# Mutations in a minibinder against a viral metagenome protein

The target is an agglutinin C-terminal domain-containing protein from a viral metagenome.

Target sequence: MGVIVELAHAKKRIKELEAQIAEPQPLEFYETQQPVSTQQITFNELYHLLRSFFPNAGINLGENYRFLCHYDDIAVFLAQDQTNKMDYVSDSREISSYDCNVFANRLLGQFSVPGWADLTFGKVWLSVPAHALNIAITEDKNLWYVEPQTDELKEFTTYEPANIRFVEM

Starting binder sequence: SRISETIRSLREFIERLNRMVERGELSPEEIVEFAEVALLLTKVRIMRARREGDREGAKEFFREYIDLFREFRRAEEAVARQ

Predicted complex (target, then binder):
Amino acid sequence: MGVIVELAHAKKRIKELEAQIAEPQPLEFYETQQPVSTQQITFNELYHLLRSFFPNAGINLGENYRFLCHYDDIAVFLAQDQTNKMDYVSDSREISSYDCNVFANRLLGQFSVPGWADLTFGKVWLSVPAHALNIAITEDKNLWYVEPQTDELKEFTTYEPANIRFVEM
Amino acid sequence: SRISETIRSLREFIERLNRMVERGELSPEEIVEFAEVALLLTKVRIMRARREGDREGAKEFFREYIDLFREFRRAEEAVARQ
Repeated sequence: MGVIVELAHAKKRIKELEAQIAEPQPLEFYETQQPVSTQQITFNELYHLLRSFFPNAGINLGENYRFLCHYDDIAVFLAQDQTNKMDYVSDSREISSYDCNVFANRLLGQFSVPGWADLTFGKVWLSVPAHALNIAITEDKNLWYVEPQTDELKEFTTYEPANIRFVEM
Repeated sequence: SRISETIRSLREFIERLNRMVERGELSPEEIVEFAEVALLLTKVRIMRARREGDREGAKEFFREYIDLFREFRRAEEAVARQ
């Protein structure tokens, strides 16, 4: 049997091992829980709403429409979220840091799963104090901040709107 | 276990092919395929170590994986220059 044939057989055998070793995955949160939100907002409506909140922000939107968050959906998602269990690391040596920007990216990414990704949940950059965090817009069209390091919800008045410099949703 | 015996058998195969490489018995294309197989087995060994809670073994195998990936890229470049 030639070497190439033997290598092909070995590769096939290894892929079978990979499948055997892969544990059955427990159901993901989003496979058993879906948002209850039903109220749509279009790209243009969302852009103008965000501009009304943040006069000085660059606004980056990725979808033609989204669903405004039901408060219960925010609460349910944050109750199971594990982003706030990560350790904050500001060391800039060769070891990767884990700072506020990374926390905000991670929570946004965790929210980016089937069903939940359609909600009006995003990331913002605040200049004073210098901080990255998340936002959610509820069905009454109010804006809430979400602190990714604690999963704490904060009212819109917590930060000066003019100091929000960037919004991603 | 069947998984352990299969891994042992595959490692013996890889050792035999390493000796063939040392003797100059594999073509550049065969060396690329061999390197890929070695990478795939090391990935599986990492997966198993993680499942079994063997954190030190997983770290050791991950270092091996990085080294093998570099060898794989060198082998691919050698074929591309033919």

Every structure and outcome described here comes from computation, and no affinity has been measured.

1. The first mutant combines T6D and F62M. Thr6, in the binder's first helix, rests on target Leu17, while Phe62, in its third, has no steady partner. Computed binding goes up, and the mutant becomes the current lead. Asp6 keeps the Leu17 contact and adds a salt bridge to target Arg13, and Met62 lies against target Tyr30, Glu31 and Gln34. Either the charge pair or the flexible methionine could account for the gain.

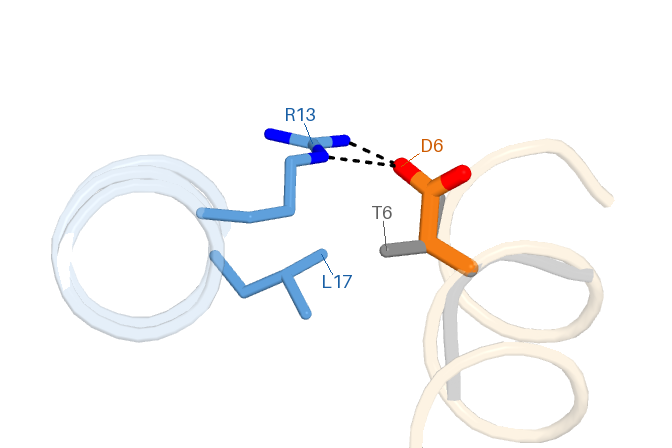
T6D beside target Arg13 and Leu17, with the old side chain gray, the new one orange and target residues blue. These views use one predicted model apiece and draw its polar contacts as dashes; the text counts only contacts that most of the models share.

2. F34E and L40Q alter the binder's second helix, where Phe34 touches target Leu7 and Leu40 touches target Lys11 and Ile14. Predicted binding is far weaker than for the current lead, and no reliable complex emerges. Both mutations put polar groups against greasy surface, which probably costs hydrophobic packing.

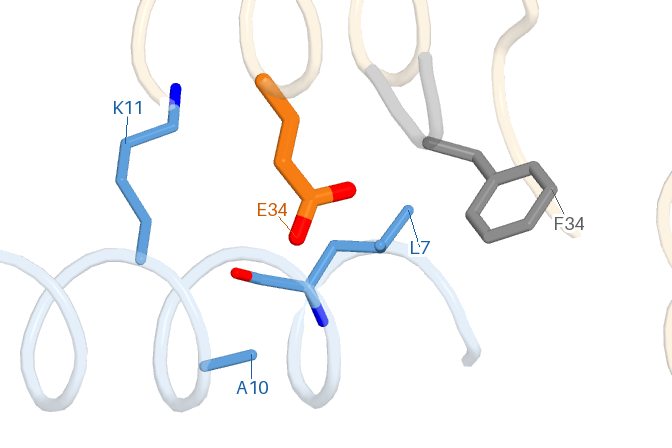
F34E overlaid on the earlier pose, near target Leu7, Ala10 and Lys11.

3. E36Q, K43G and R50K change three second-helix residues that form salt bridges with target Lys11, Glu18 and Glu31, respectively. Predicted affinity falls sharply, and the binder's placement becomes uncertain. Two charges disappear and glycine may loosen the helix, but these effects cannot be separated.

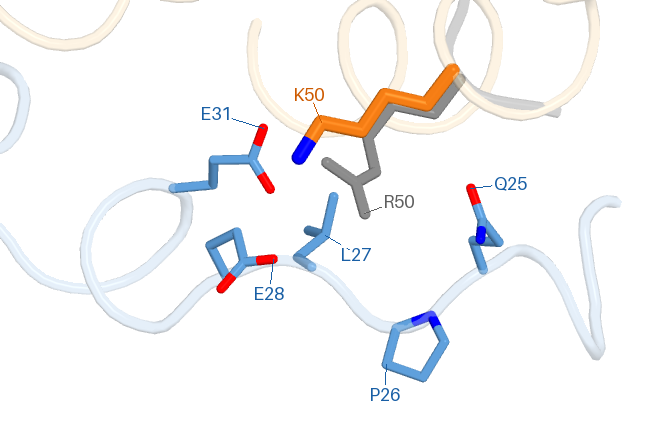
R50K overlaid on the earlier pose, near target Leu27, Glu28 and Glu31.

4. The next mutant pairs D6S with R50K. Binder Asp6 bridges to target Arg13, and binder Arg50 touches target Leu27 and bridges to Glu31. The pair is predicted to destabilize the complex. The binder shifts, Ser6 retains only target Leu17, and Lys50 finds no lasting partner. Losing both salt bridges is a plausible cause.

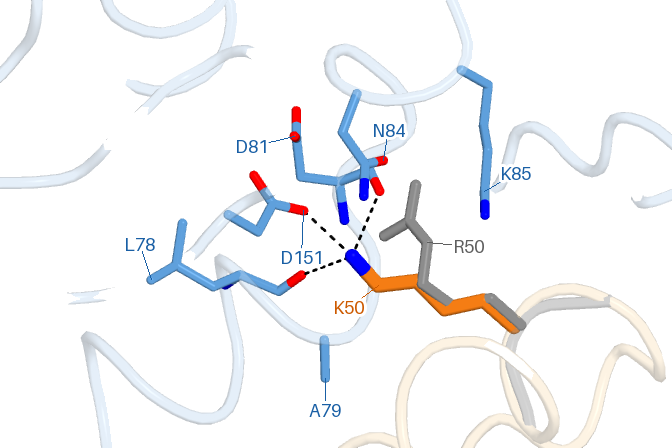
R50K in the new pose with the old binder overlaid, near target Leu78, Asp81, Asn84 and Asp151.

5. L26I, L40M and L41F exchange three binder leucines for other hydrophobic residues. Leu26, in a loop, covers target Val3, while Leu40 and Leu41 meet at target Ile14. Computed binding drops steeply, leaving no trustworthy model of the complex. Since all three positions stay nonpolar, side-chain shape probably matters for at least one.

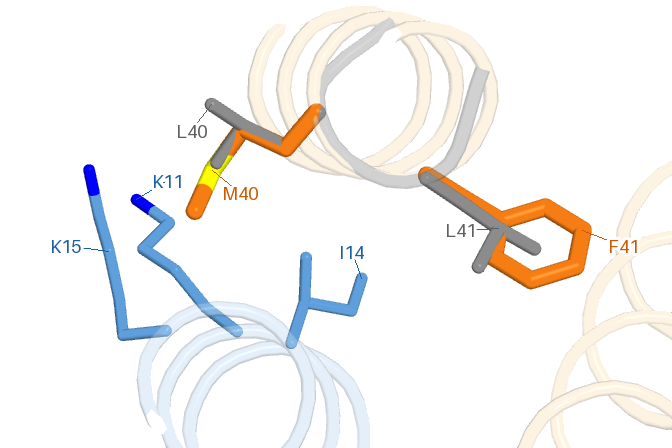
L40M and L41F overlaid on the earlier pose, around target Lys11, Ile14 and Lys15.

6. L40Q is now made alone, replacing the leucine that lies against target Lys11 and Ile14. This mutant is predicted to bind much more weakly and cannot be placed with confidence. One mutation thus suffices for a loss like that of mutant 2, probably because an amide is a poor cover for isoleucine.

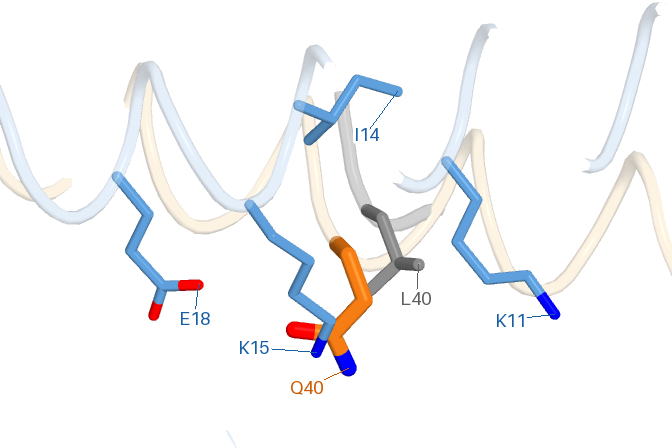
L40Q overlaid on the earlier pose, near target Lys11, Ile14 and Glu18.

7. L17W enlarges a residue in the binder's first helix that touches target Leu7. Predicted affinity falls. Trp17 reaches both Val3 and Leu7 of the target, but binder Met47 and Arg50 lose packing farther along the interface. The bulky ring may disturb how the helices sit.

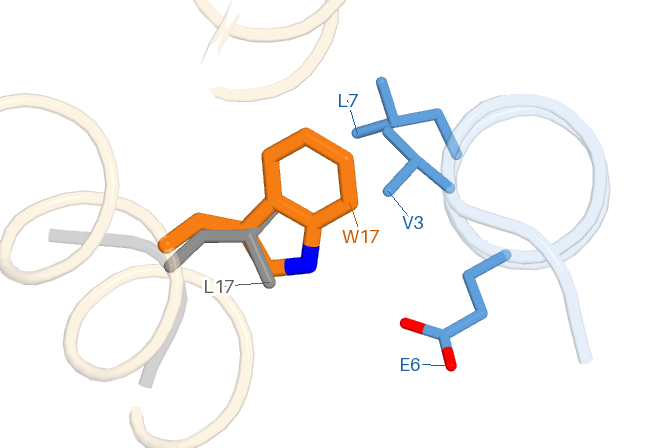
L17W beside target Val3, Glu6 and Leu7.

8. E30Q removes the charge from a residue early in the binder's second helix that contacts target Val3 and Ile4. Computed binding is essentially unchanged, and the current lead stays. Gln30 keeps Ile4 but loses Val3. With nonpolar partners, the charge apparently contributes little.

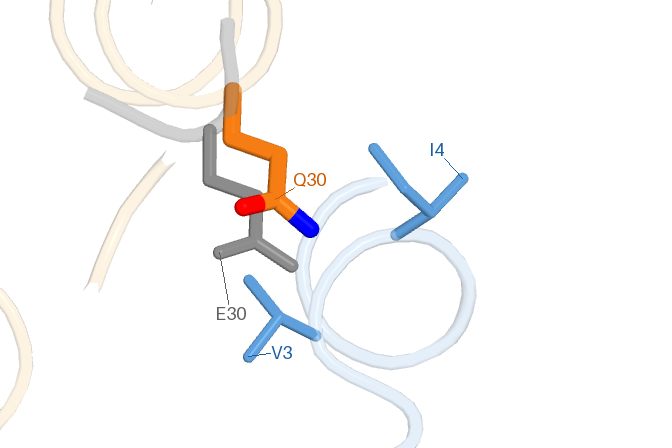
E30Q beside target Val3 and Ile4.

9. E36T replaces the binder glutamate that pairs with target Lys11. Predicted binding is weaker. The binder moves, and Thr36 only grazes target Lys11 and Glu152. Threonine is probably too short to maintain a useful contact.

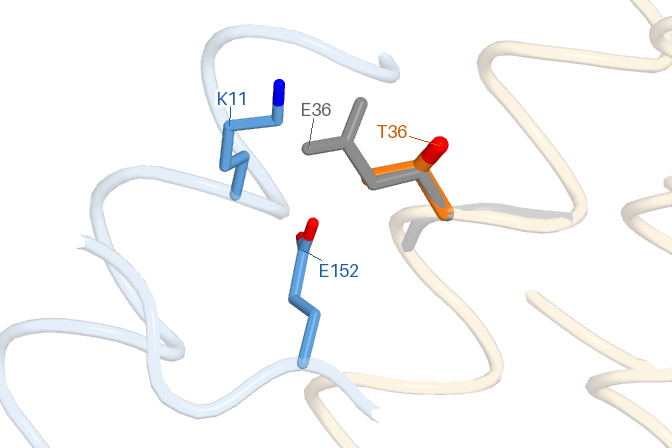
E36T near target Lys11 and Glu152, with the old binder overlaid on the new pose.

10. M47F, I66V and F72Y come together. Met47 touches target Glu18 and Leu27, Ile66 touches target Pro114 and Gly115, and Phe72 has no regular contact. The combination is predicted to stabilize the complex and becomes the current lead. In a shifted pose, Phe47 lies on target Gln80 and Gln82, Val66 meets target Asp72, and Tyr72 packs against target Leu153 and hydrogen-bonds to its backbone. Binder Lys43 trades target Glu18 for the backbone of Leu78, and binder Arg50 loses its salt bridge. The gain may come from this new seating, and no single mutation can claim it.

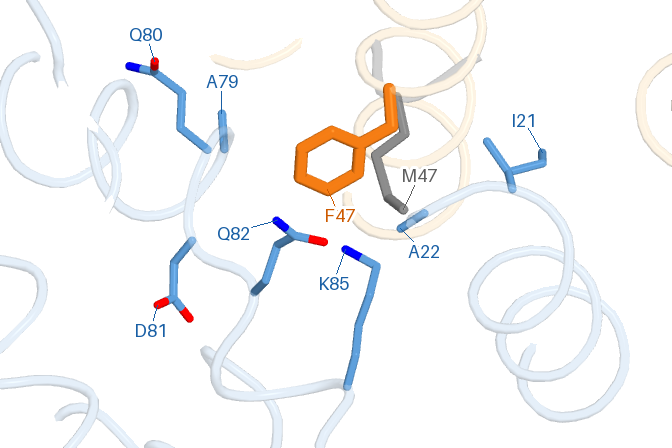
M47F near target Gln80, Gln82 and Lys85, with the old binder overlaid on the new pose.

11. R51S shortens a second-helix residue that touches target Ile21 and hydrogen-bonds to the backbone of target Gln20 and Ile21. Predicted affinity rises, making this the current lead. Ser51 hardly reaches Ile21, while binder Glu76 gains contact with target Trp144. The local contacts do not explain the improvement, though a smaller side chain may let the third helix settle.

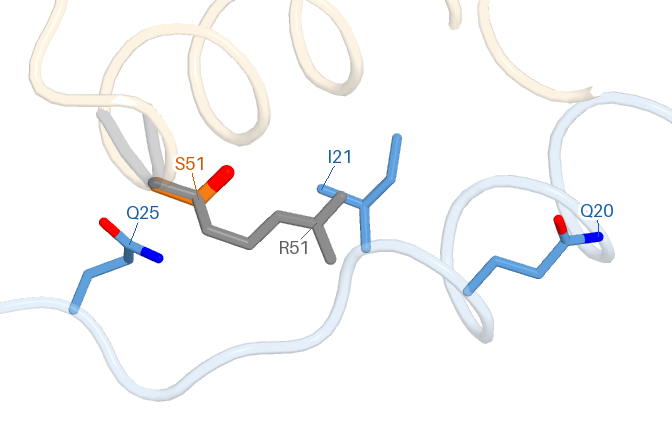
R51S beside target Gln20, Ile21 and Gln25.

12. The next mutant carries F34Y, E77A and A80E. Phe34 touches target Leu7. In the binder's third helix, Glu77 lies on target Trp144 near the like charge of Glu155, which Ala80 also touches. Computed binding goes down. Glu80 adds a hydrogen bond to target Thr157, but Tyr34 only brushes Leu7, and binder positions 76 and 77 both leave Trp144. The lost packing may outweigh the new bond.

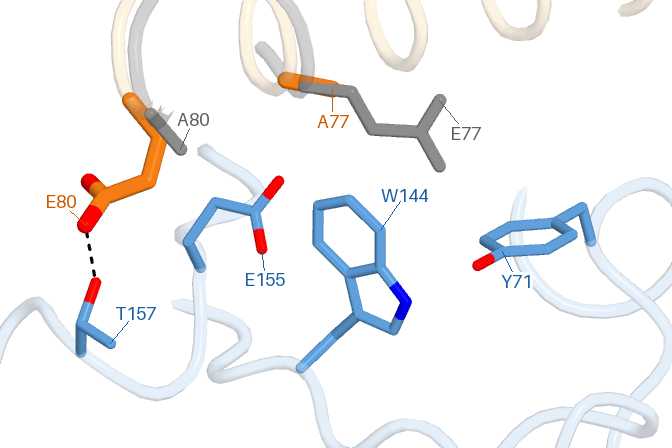
A80E and E77A near target Tyr71, Trp144, Glu155 and Thr157.

13. V37I and K43D both fall in the second helix. Val37 contacts target Leu7 and Lys11. Lys43 now bridges to target Asp151 and hydrogen-bonds to target Asn84 and the backbone of Leu78 and Asp81. Predicted binding is much weaker. Ile37 keeps both partners, whereas Asp43 loses the whole network and sits near target Glu18. Charge reversal is the likelier cause, since these oxygen atoms suit a positive hydrogen-bond donor.

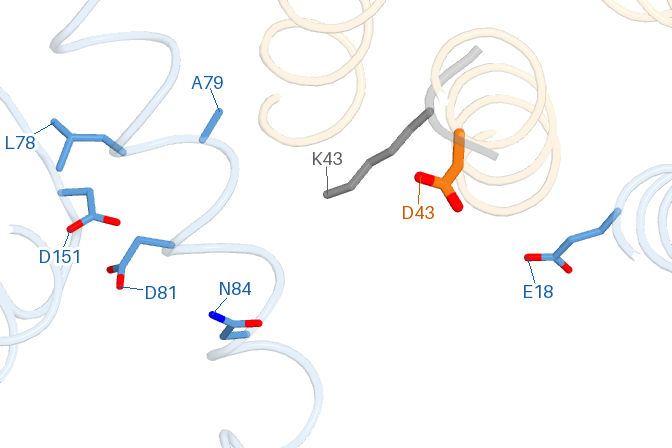
K43D with target Glu18, Leu78, Asp81, Asn84 and Asp151.

14. D6S, E36Y and Y65R alter one residue in each binder helix. Asp6 now touches only target Leu17, Glu36 bridges to target Lys11 and Lys154 beside Glu152, and Tyr65 covers target Ala75 and Ala79. The mutant is predicted to bind more weakly. Ser6 keeps Leu17, and Tyr36 and Arg65 hydrogen-bond to the backbone of target Thr150 and Ala75, respectively. These bonds may not repay the lost salt bridges and aromatic cover, and binder Phe69 also slips off target Leu78.

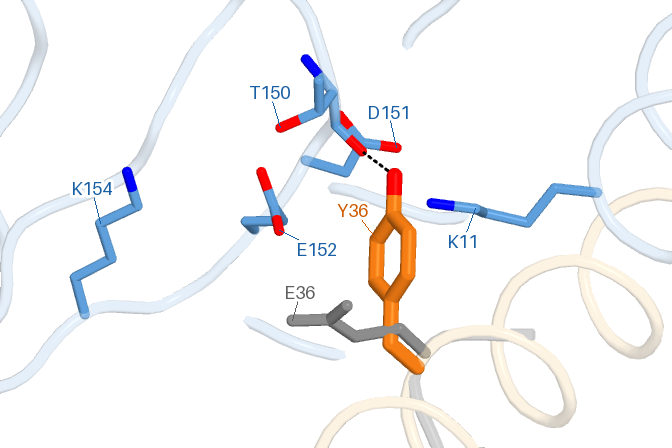
E36Y among target Lys11, Thr150, Glu152 and Lys154.

15. F69L and R70H change neighbors in the third helix. Phe69 sits among target Ile74, Ala75, Leu78 and Leu153, and Arg70 pairs with target Asp72. Predicted affinity falls a long way. Leu69 gains target Tyr71 but loses Ile74 and Leu78, while His70 keeps a hydrogen bond to Asp72 in place of the salt bridge. An underfilled hydrophobic patch and a lost charge pair could both contribute.

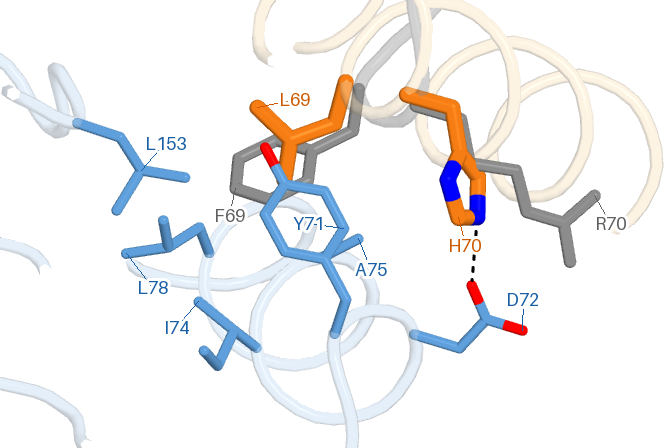
F69L and R70H near target Tyr71, Asp72, Ile74, Leu78 and Leu153.

16. I3V, V37I and R50K are three conservative mutations. Ile3 touches target Gln20 and Ile21, Val37 touches target Leu7 and Lys11, and Arg50 skims target Glu28 and Gln80. Together they are predicted to destabilize the complex. Val3 contacts target Leu17 instead, Lys50 remains peripheral, and although Ile37 keeps its partners, neighboring binder Glu36 loses its bridge to Lys11. The added methyl group may crowd that lysine. The loss is milder than in mutant 13, which supports suspicion of K43D there.

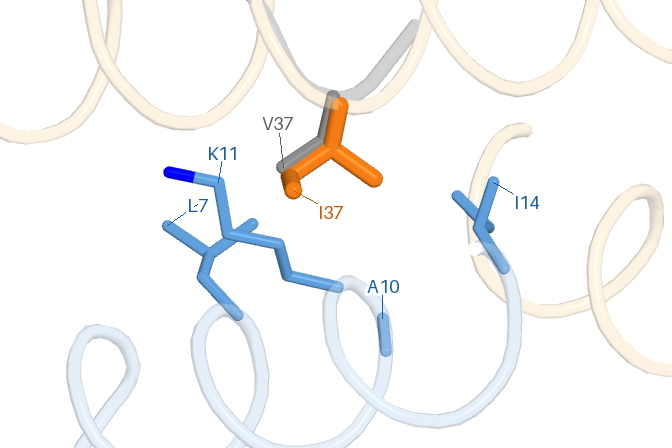
V37I beside target Leu7, Ala10, Lys11 and Ile14.

17. E36H and Y72H introduce two histidines. Glu36 pairs with target Lys11 and Lys154 near Glu152, and Tyr72 lies on target Leu153 and bonds to its backbone. Predicted affinity holds about level, so the current lead is kept. His36 touches Lys11 and Glu152 and bonds to the backbone of target Thr150, while His72 retains only the packing. Relief of repulsion from Glu152 may help offset the lost bonds, suggesting that position 36 need not be acidic.

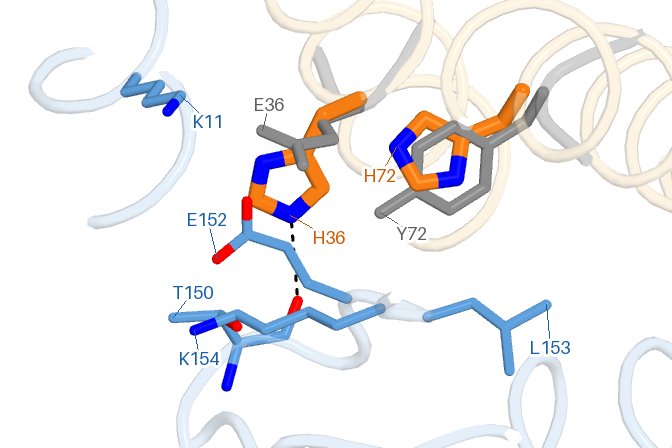
E36H and Y72H near target Lys11, Thr150, Glu152, Leu153 and Lys154.

18. F13L, F47M and V66I affect all three helices. Phe13 covers target Glu6, Leu7 and Ala10, Phe47 lies on target Gln80, Gln82 and Lys85, and Val66 touches target Asp72. Computed binding goes down sharply. Leu13 and Ile66 scarcely reach the target, and Met47 returns to target Glu18. Losing two broad aromatic surfaces is a likely reason, although no mutation is isolated.

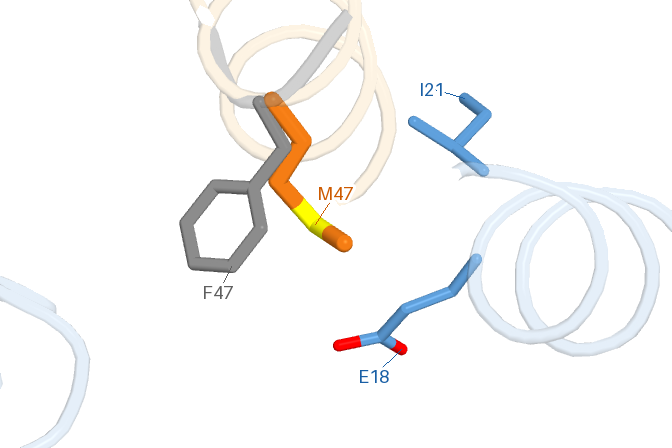
F47M near target Glu18 and Ile21, with the old binder overlaid on the new pose.

The best design overall is mutant 11, which carries T6D, M47F, R51S, F62M, I66V and F72Y. Its predicted binding is far stronger than that of the starting binder, and its interface is modelled with confidence.

Final binder sequence: SRISEDIRSLREFIERLNRMVERGELSPEEIVEFAEVALLLTKVRIFRARSEGDREGAKEFMREYVDLFREYRRAEEAVARQ

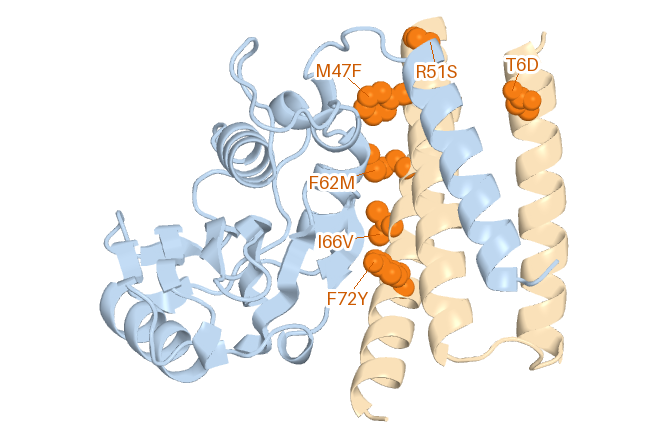
The final complex, with the target pale blue, the binder pale orange and side chains that differ from the start as orange spheres.

The predictions favor a binder that grips two regions of this target. The first is the helix bearing target Leu7, Ala10 and Ile14, which takes closely fitted hydrophobic side chains: binder Leu10, Phe13, Leu17, Phe34, Val37, Leu40 and Leu41. Leu40 has the clearest individual support. At the edges, binder Arg16 pairs with target Glu6, and binder Glu33 and Glu36 with target Lys11, although histidine appears tolerable at 36.

The second region includes target residues 72 to 85 and Leu153. Here the predictions favor aromatic rings at binder positions 47, 65, 69 and 72, and positive charges at 43 and 70, facing target Asp151 and Asp72. These preferences rest on mutations made in groups and are less certain. Serine is preferred to arginine at binder position 51, and position 30 accepts glutamate or glutamine.

The predictions argue against a polar residue at binder position 40, tryptophan at 17, threonine at 36 and probably an acid at 43. They also discourage shrinking the phenylalanines at the interface, even when the replacement stays hydrophobic.